Binder design against a DUF559 domain-containing protein

The target is a DUF559 domain-containing protein from Phenylobacterium sp., possibly represented here by a single domain. Its site spans loops, parts of helices and a little strand, mixing charged, polar and nonpolar side chains.

Target sequence: MFEHDGHGPGAVRRARGLKRRTTWSETRLWQELRKLDANFRRQAPIGRYFADFASHGRQLVIEVDGAVHERLAHVAARDIERQAWLESQGYRVLRFSDRQVRDDLAGCIEAVRRLLGSD

Starting minibinder, 64 residues: MFDELEEMAFDTKEAIEDILDLLYLNGIITEEEYLEYDRELYEVSKEVMKIIREKKRKAEGENQ

The two are predicted to dock like this:
Amino acid sequence: MFEHDGHGPGAVRRARGLKRRTTWSETRLWQELRKLDANFRRQAPIGRYFADFASHGRQLVIEVDGAVHERLAHVAARDIERQAWLESQGYRVLRFSDRQVRDDLAGCIEAVRRLLGSD
Amino acid sequence: MFDELEEMAFDTKEAIEDILDLLYLNGIITEEEYLEYDRELYEVSKEVMKIIREKKRKAEGENQ
């Protein structure tokens, strides 16, 4: 069957015109993540969701949340559901705020390295 | 310059990953196949990167 289900909340990535713009924080984080020996990918599909960054082989998802994200309770509830589902698929989920990445990139990378080393 | 070759190798890997993503999202390959191809691509990409880095190291030692 060649049909793909686009009905989920994590809408299937489509043609180029629908690609989300990457923030400065996400770009900075990516430059460090790509250096790690973990095969991180950007905007990786996992089921119906697109992870900001994921390593399928290490089963690790990294998400960067914008400031609006923190202020909306129903968005926070969807984050809990998304994270629970990803975890049910075997992925560990590490979340950073945009501010954390901007203000403490080295700390963010250290946290990622700890998870990669804890297996 | 070897730094540019490393970047080209990484960009090529990402382009292939985009193709794998589309094959998976359009139901052309299964989730099991997708994860296997992702792993295989990573292993090939590591070999290419290893070659580039080894030649860079030799060239830098010989050009000093």
């Amino acid at each position: 069957m060649f049909e793909h289900d686009g009905h989920g909340p994590g809408a299937v990535r489509r043609a180029r015109g629908l690609k989300r713009r990457t923030t400065w924080s996400e770009t900075r984080l990516w430059q460090e993540l790509r250096k790690l020996d973990a095969n991180f990918r950007r905007q990786a599909p996992i089921g119906r969701y697109f992870a900001d960054f994921a390593s399928h082989g290490r089963q690790l998802v990294i998400e960067v949340d914008g400031a609006v994200h923190e202020r909306l309770a129903h968005v926070a509830a969807r984050d809990i559901e998304r994270q629970a589902w990803l975890e049910s698929q075997g992925y560990r989920v590490l979340r950073f705020s945009d501010r954390q990445v901007r203000d403490d990139l080295a700390g963010c990378i250290e946290a990622v390295r700890r998870l990669l080393g804890s297996d | 310059m070897f730094d540019e070759l490393e970047e080209m190798a990484f960009d090529t890997k990402e382009a292939i990953e985009d193709i794998l993503d589309l094959l998976y999202l359009n139901g052309i390959i299964t989730e099991e196949e997708y994860l296997e191809y992702d792993r295989e691509l990573y292993e090939v990409s590591k070999e290419v990167m290893k070659i580039i880095r080894e030649k860079k190291r030799k060239a830098e030692g010989e050009n000093q």

The binder's first helix meets target R13, W30, R34, N39, R41, R42, P45 and F50, while its second meets target D37, N39, R41 and H56. All structures and shifts in binding are computed predictions, unconfirmed by measurement. Each variant is compared with the parent sequence, meaning the best binder so far.

Q: What does D21→Y, in the first helix, do?

A: It is expected to reduce affinity sharply. Binder D21 forms a salt bridge with target R41 and rests against target P45. The variant cannot be placed reliably, perhaps because tyrosine removes the charge and adds bulk.

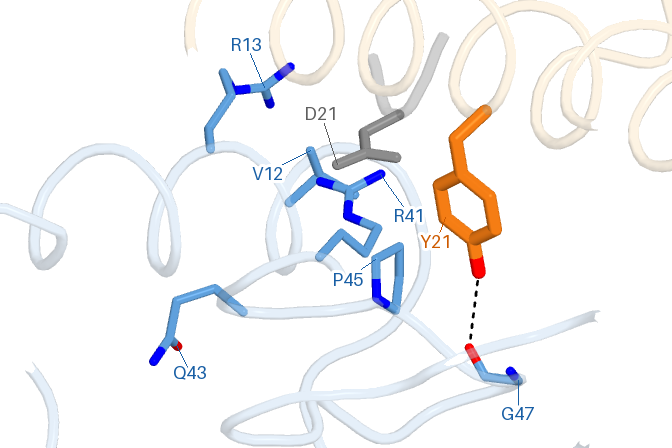
D21→Y, with the old side chain gray, the new one orange, and target residues including R41 and P45 blue. Each close-up shows one of several predicted models, with close polar atoms joined by dashes; the text goes by what most predictions agree on, which may be fewer bonds.

Q: What about D21→E with E31→W in the second helix?

A: The predicted effect is positive, and both changes enter the parent sequence. The longer acid keeps target R41 and P45 as partners. Position 31, previously without a lasting contact, now lays a broad ring against target H56. The binder shifts, pairing its D18 with target R41 and its K46 with target D37, while its Y24 leaves target P45. Neither change can be credited alone.

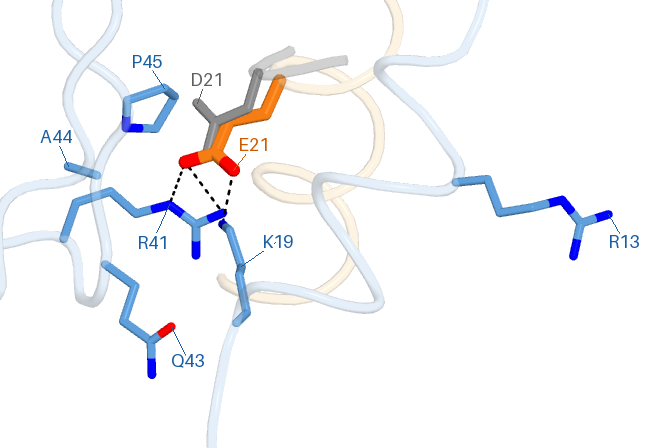
D21→E beside target K19, R41 and P45.

Q: Does S45→Y in the second helix matter?

A: It is expected to enhance affinity and is carried forward. Neither side chain touches the target consistently, so direct contacts do not explain the gain. Elsewhere, binder E14 gains a salt bridge to target R41, and binder E17 a hydrogen bond to target N39.

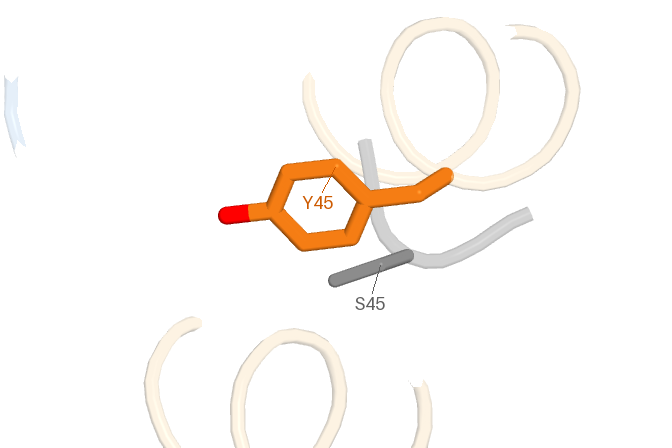
S45→Y, with no target residue near enough to draw.

Q: How do L22→E and E32→K fare?

A: Predicted affinity is essentially unchanged, and neither is kept. Both original residues lack steady target partners. Binder E22 now pairs with target R16 while binder K32 stays free, so an added salt bridge need not bring a net gain.

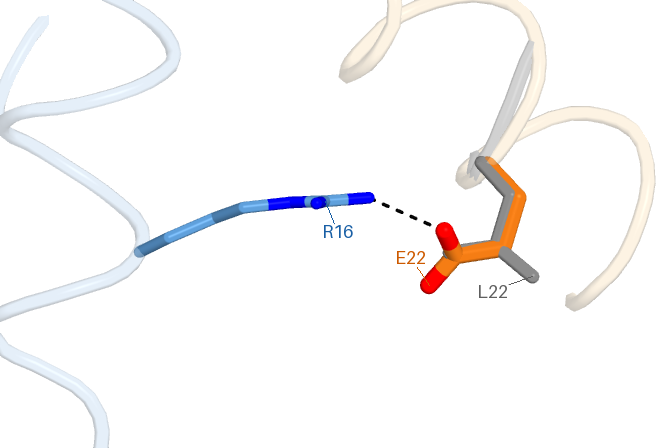
L22→E near target R16, with the old binder overlaid on the new pose.

Q: What follows from F10→D in the first helix?

A: The predicted effect is negative. Binder F10 lies against target W30 and R34. Aspartate still touches both, adding a hydrogen bond and a salt bridge, but the binder moves and its E7 loses target R34. The ring's broad surface probably suits this patch better than a small acid does.

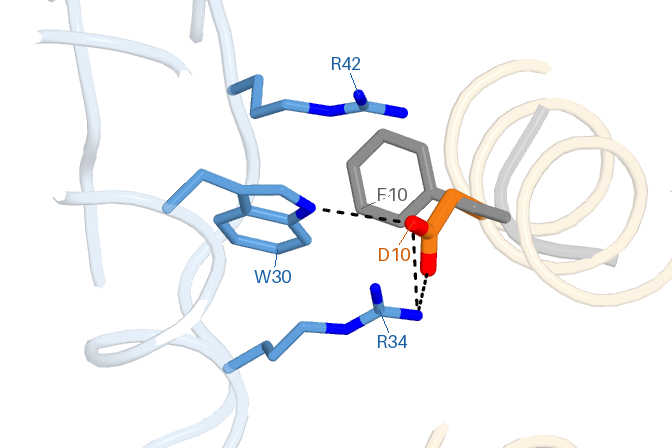
F10→D near target W30, R34 and R42, with the old binder overlaid on the new pose.

Q: What happens with E21→R and Y34→M?

A: A large loss of affinity is expected. In the parent sequence, E21 pairs with target R41 and Y34 leans on target H56. No dependable complex emerges for the variant. Arginine may repel target R41, and methionine lacks the ring, but these effects cannot be separated.

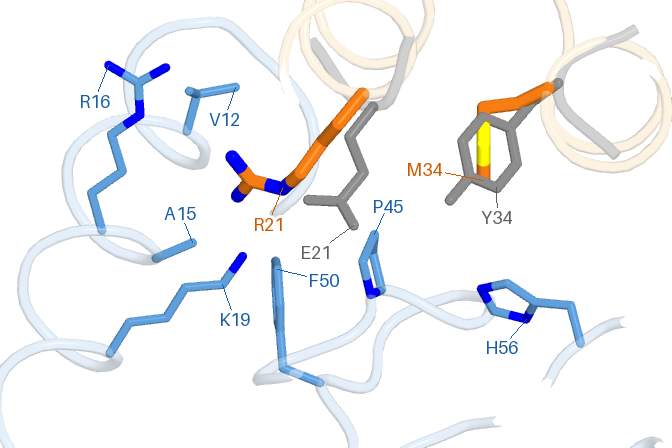
E21→R and Y34→M laid onto the earlier pose, near target R16, P45 and H56.

Q: Suppose two first-helix acids are shortened, E14→D and E21→D?

A: The predicted effect is strongly negative. Binder position 21 keeps its partners, but position 14 switches from target R41 to R42. The pose moves, and binder E17 loses its hydrogen bond to target N39. Since charge is conserved, reach may matter here.

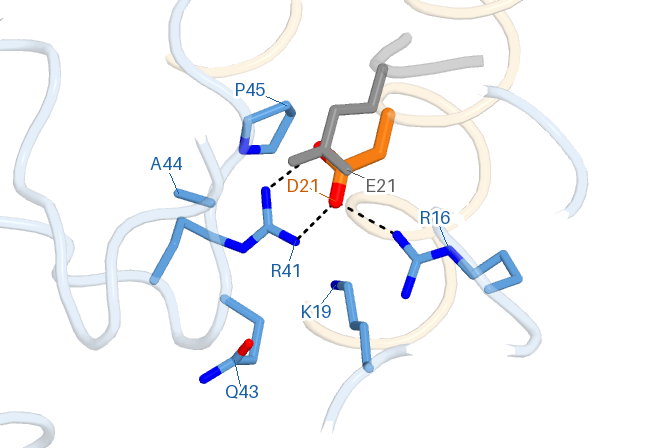
E21→D beside target K19, R41 and P45.

Q: And E21→K with W31→D?

A: This pair is expected to reduce affinity greatly. It removes the acid facing target R41 and the tryptophan on target H56, and the binding arrangement becomes uncertain. Charge repulsion and lost packing are both plausible causes.

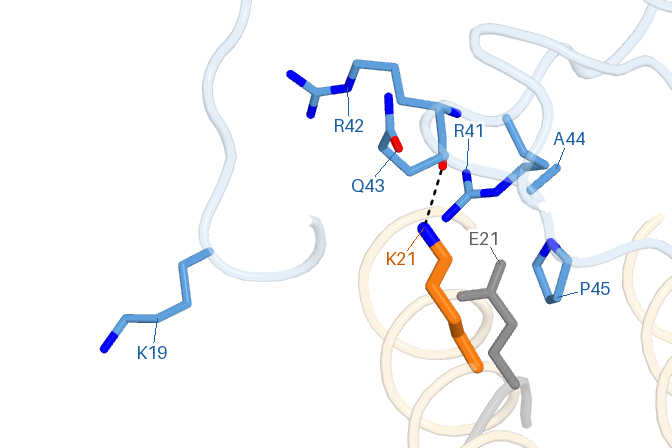
E21→K beside target R41, R42 and P45.

Q: What if E17→D accompanies E21→D?

A: The predicted effect is about neutral, and the parent sequence stands. Both shorter acids retain salt bridges to target R41, although binder D17 no longer bonds to target N39. Tolerance of E21→D here hints that E14→D drives the loss when those two are combined, without proving it.

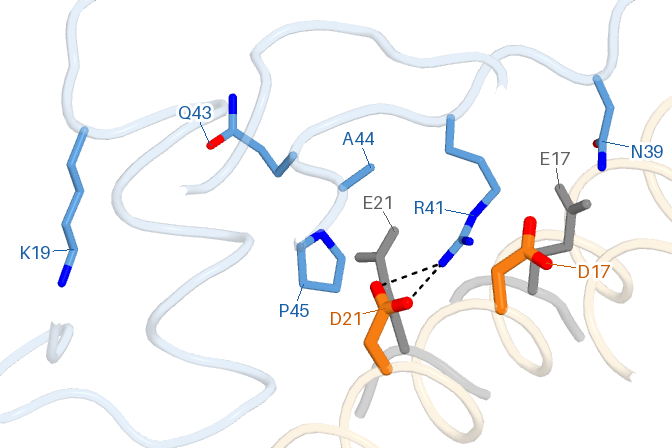
E17→D and E21→D near target N39, R41 and P45.

Q: How does the binder respond to L22→A and W31→E?

A: Affinity is expected to fall steeply. Position 22 has no regular partner before or after, whereas position 31 loses its contact with target H56. Binder E17 also loses its salt bridge to target R41. Removing the tryptophan is the likelier cause, though it is not tested alone.

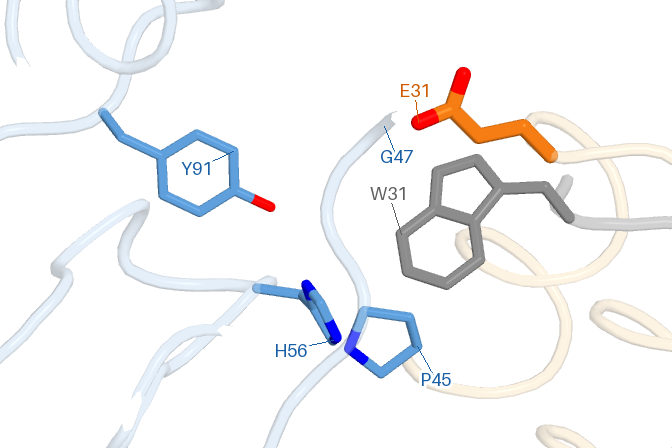
W31→E near target P45, H56 and Y91.

Q: What do F10→Y and E17→D do together?

A: They are expected to leave affinity much the same and are not retained. Tyrosine covers target W30 and R34 as phenylalanine does. Aspartate gives up the hydrogen bond to target N39 but stays paired with target R41. Both changes preserve the basic chemistry of their positions.

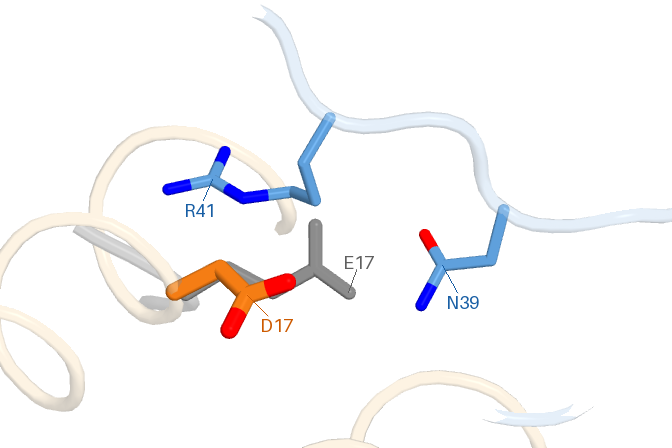
E17→D beside target N39 and R41.

Q: What is the effect of E17→W?

A: It is predicted to be negative. Tryptophan lies against target R41 and P45 but gives up glutamate's salt bridge and hydrogen bond. Binder D18 and E21 also lose their pairing with target R41, suggesting that the bulky ring disrupts the surrounding polar network.

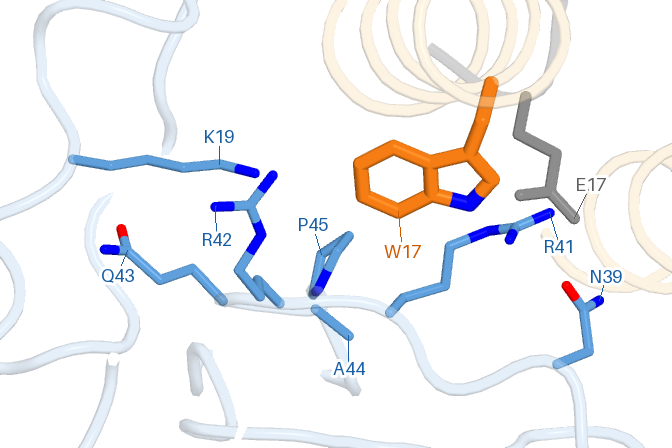
E17→W among target N39, R41 and P45.

Q: How about W31→Q and Y34→E, both in the second helix?

A: These are expected to reduce affinity substantially. Both original rings sit against target H56, and without them the binder has no trustworthy placement. Flexible polar side chains presumably cannot supply the same packing surface.

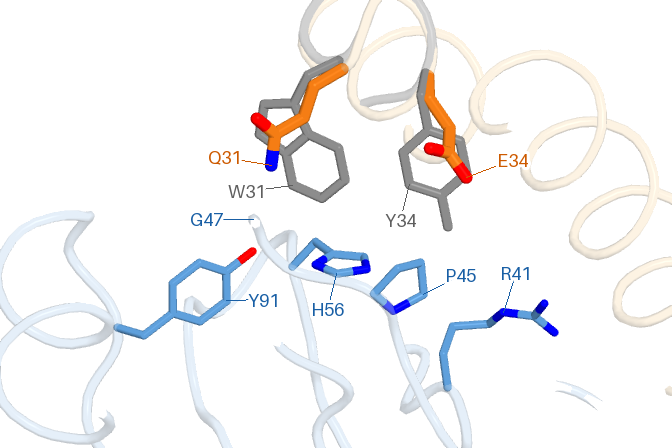
W31→Q and Y34→E laid onto the earlier pose, near target R41, H56 and Y91.

Q: What results from E17→Y with Y42→Q?

A: The predicted effect is large and negative. Binder Y17 still contacts target N39 and R41 but cannot form a salt bridge. In the second helix, Q42 stays against target N39 yet loses tyrosine's hydrogen bond to target D37. The pose shifts, and either change could be responsible.

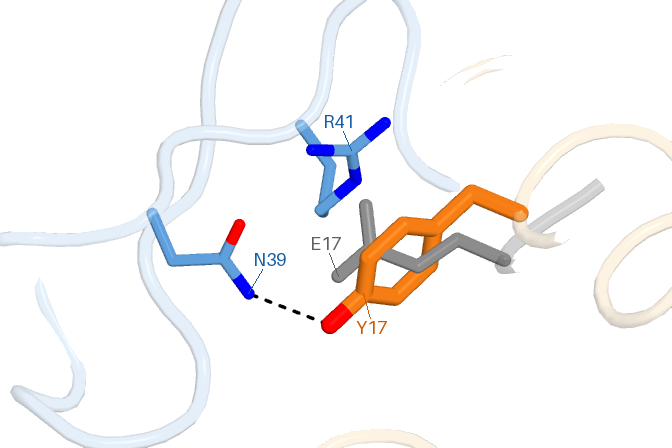
E17→Y beside target N39 and R41.

Q: What about E17→Q with L22→E?

A: Together they are expected to enhance affinity, and both join the parent sequence. Glutamine, similar in size to glutamate, trades the salt bridge to target R41 for a hydrogen bond and keeps its bond to target N39. Binder E22 reaches target R16, and binder E14 adds a bridge to target R42. L22→E brings no predicted gain alongside E32→K, which points toward glutamine or the combination, but neither change is isolated.

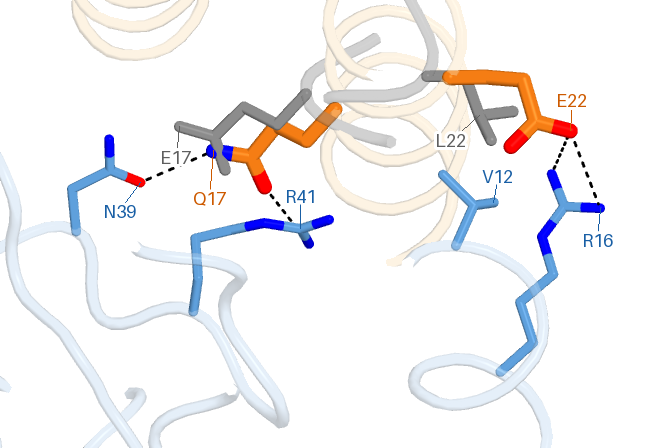
E17→Q and L22→E with target V12, R16, N39 and R41.

Q: How do D38→K and Y42→M in the second helix fare?

A: A major reduction in affinity is predicted. Binder D38 hydrogen-bonds to target N39, while binder Y42 rests on that residue and bonds to target D37. The variant's contacts cannot be assigned reliably. Both bonds are probably lost, and lysine may be unwelcome near target R41.

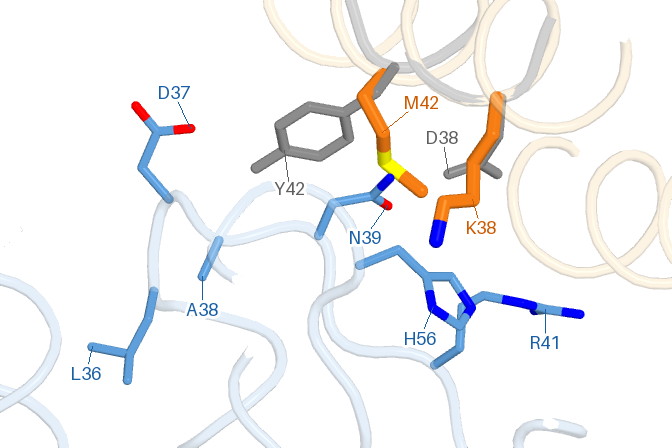
D38→K and Y42→M laid onto the earlier pose, near target D37, N39 and R41.

Q: What happens with L25→I and K46→Y?

A: The predicted effect is negative. Binder position 25 keeps target P45 but exchanges target V12 for F50 as the pose moves. Tyrosine only grazes target D37, where lysine forms a salt bridge. Binder R53 takes over that pairing, apparently without making up for the two changes.

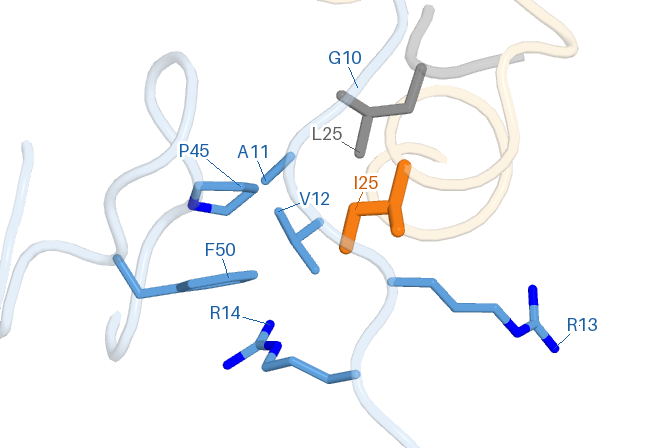
L25→I near target V12, P45 and F50.

The best design carries E17→Q, D21→E, L22→E, E31→W and S45→Y, and is predicted to bind far better than the starting binder.

Final sequence: MFDELEEMAFDTKEAIQDILEELYLNGIITWEEYLEYDRELYEVYKEVMKIIREKKRKAEGENQ

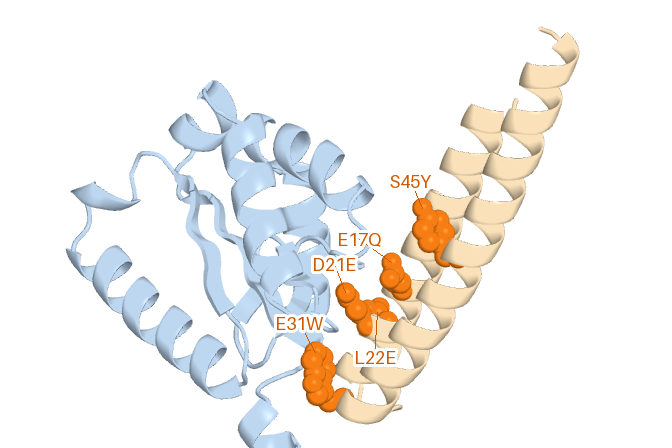
The final complex, with the target pale blue, the binder pale orange and side chains that differ from the start as orange spheres.

The predictions favor an acidic first helix facing the target's arginines: binder E14, D18 and E21 around target R41, with binder E7 at target R34 and binder E22 at target R16. Binder position 17 suits a modest polar side chain and need not be charged. Glutamine features in the best design, while variants with large rings there lose predicted affinity.

They also favor aromatic packing, with phenylalanine or tyrosine at binder position 10 against target W30 and R34, and binder W31 and Y34 joining L35 around target H56. Binder L25 covers target V12 and P45, while binder D38, Y42 and K46 provide polar partners for target N39 and D37. Binder Y45 helps in the models for reasons its contacts do not reveal.

On these predictions, avoid a positive or aromatic residue at binder position 21, a small acid at 10, and loss of the rings at 31 and 34. Shortening binder E14 or replacing its L25, D38, Y42 or K46 also looks risky, though most of these warnings rest on paired changes.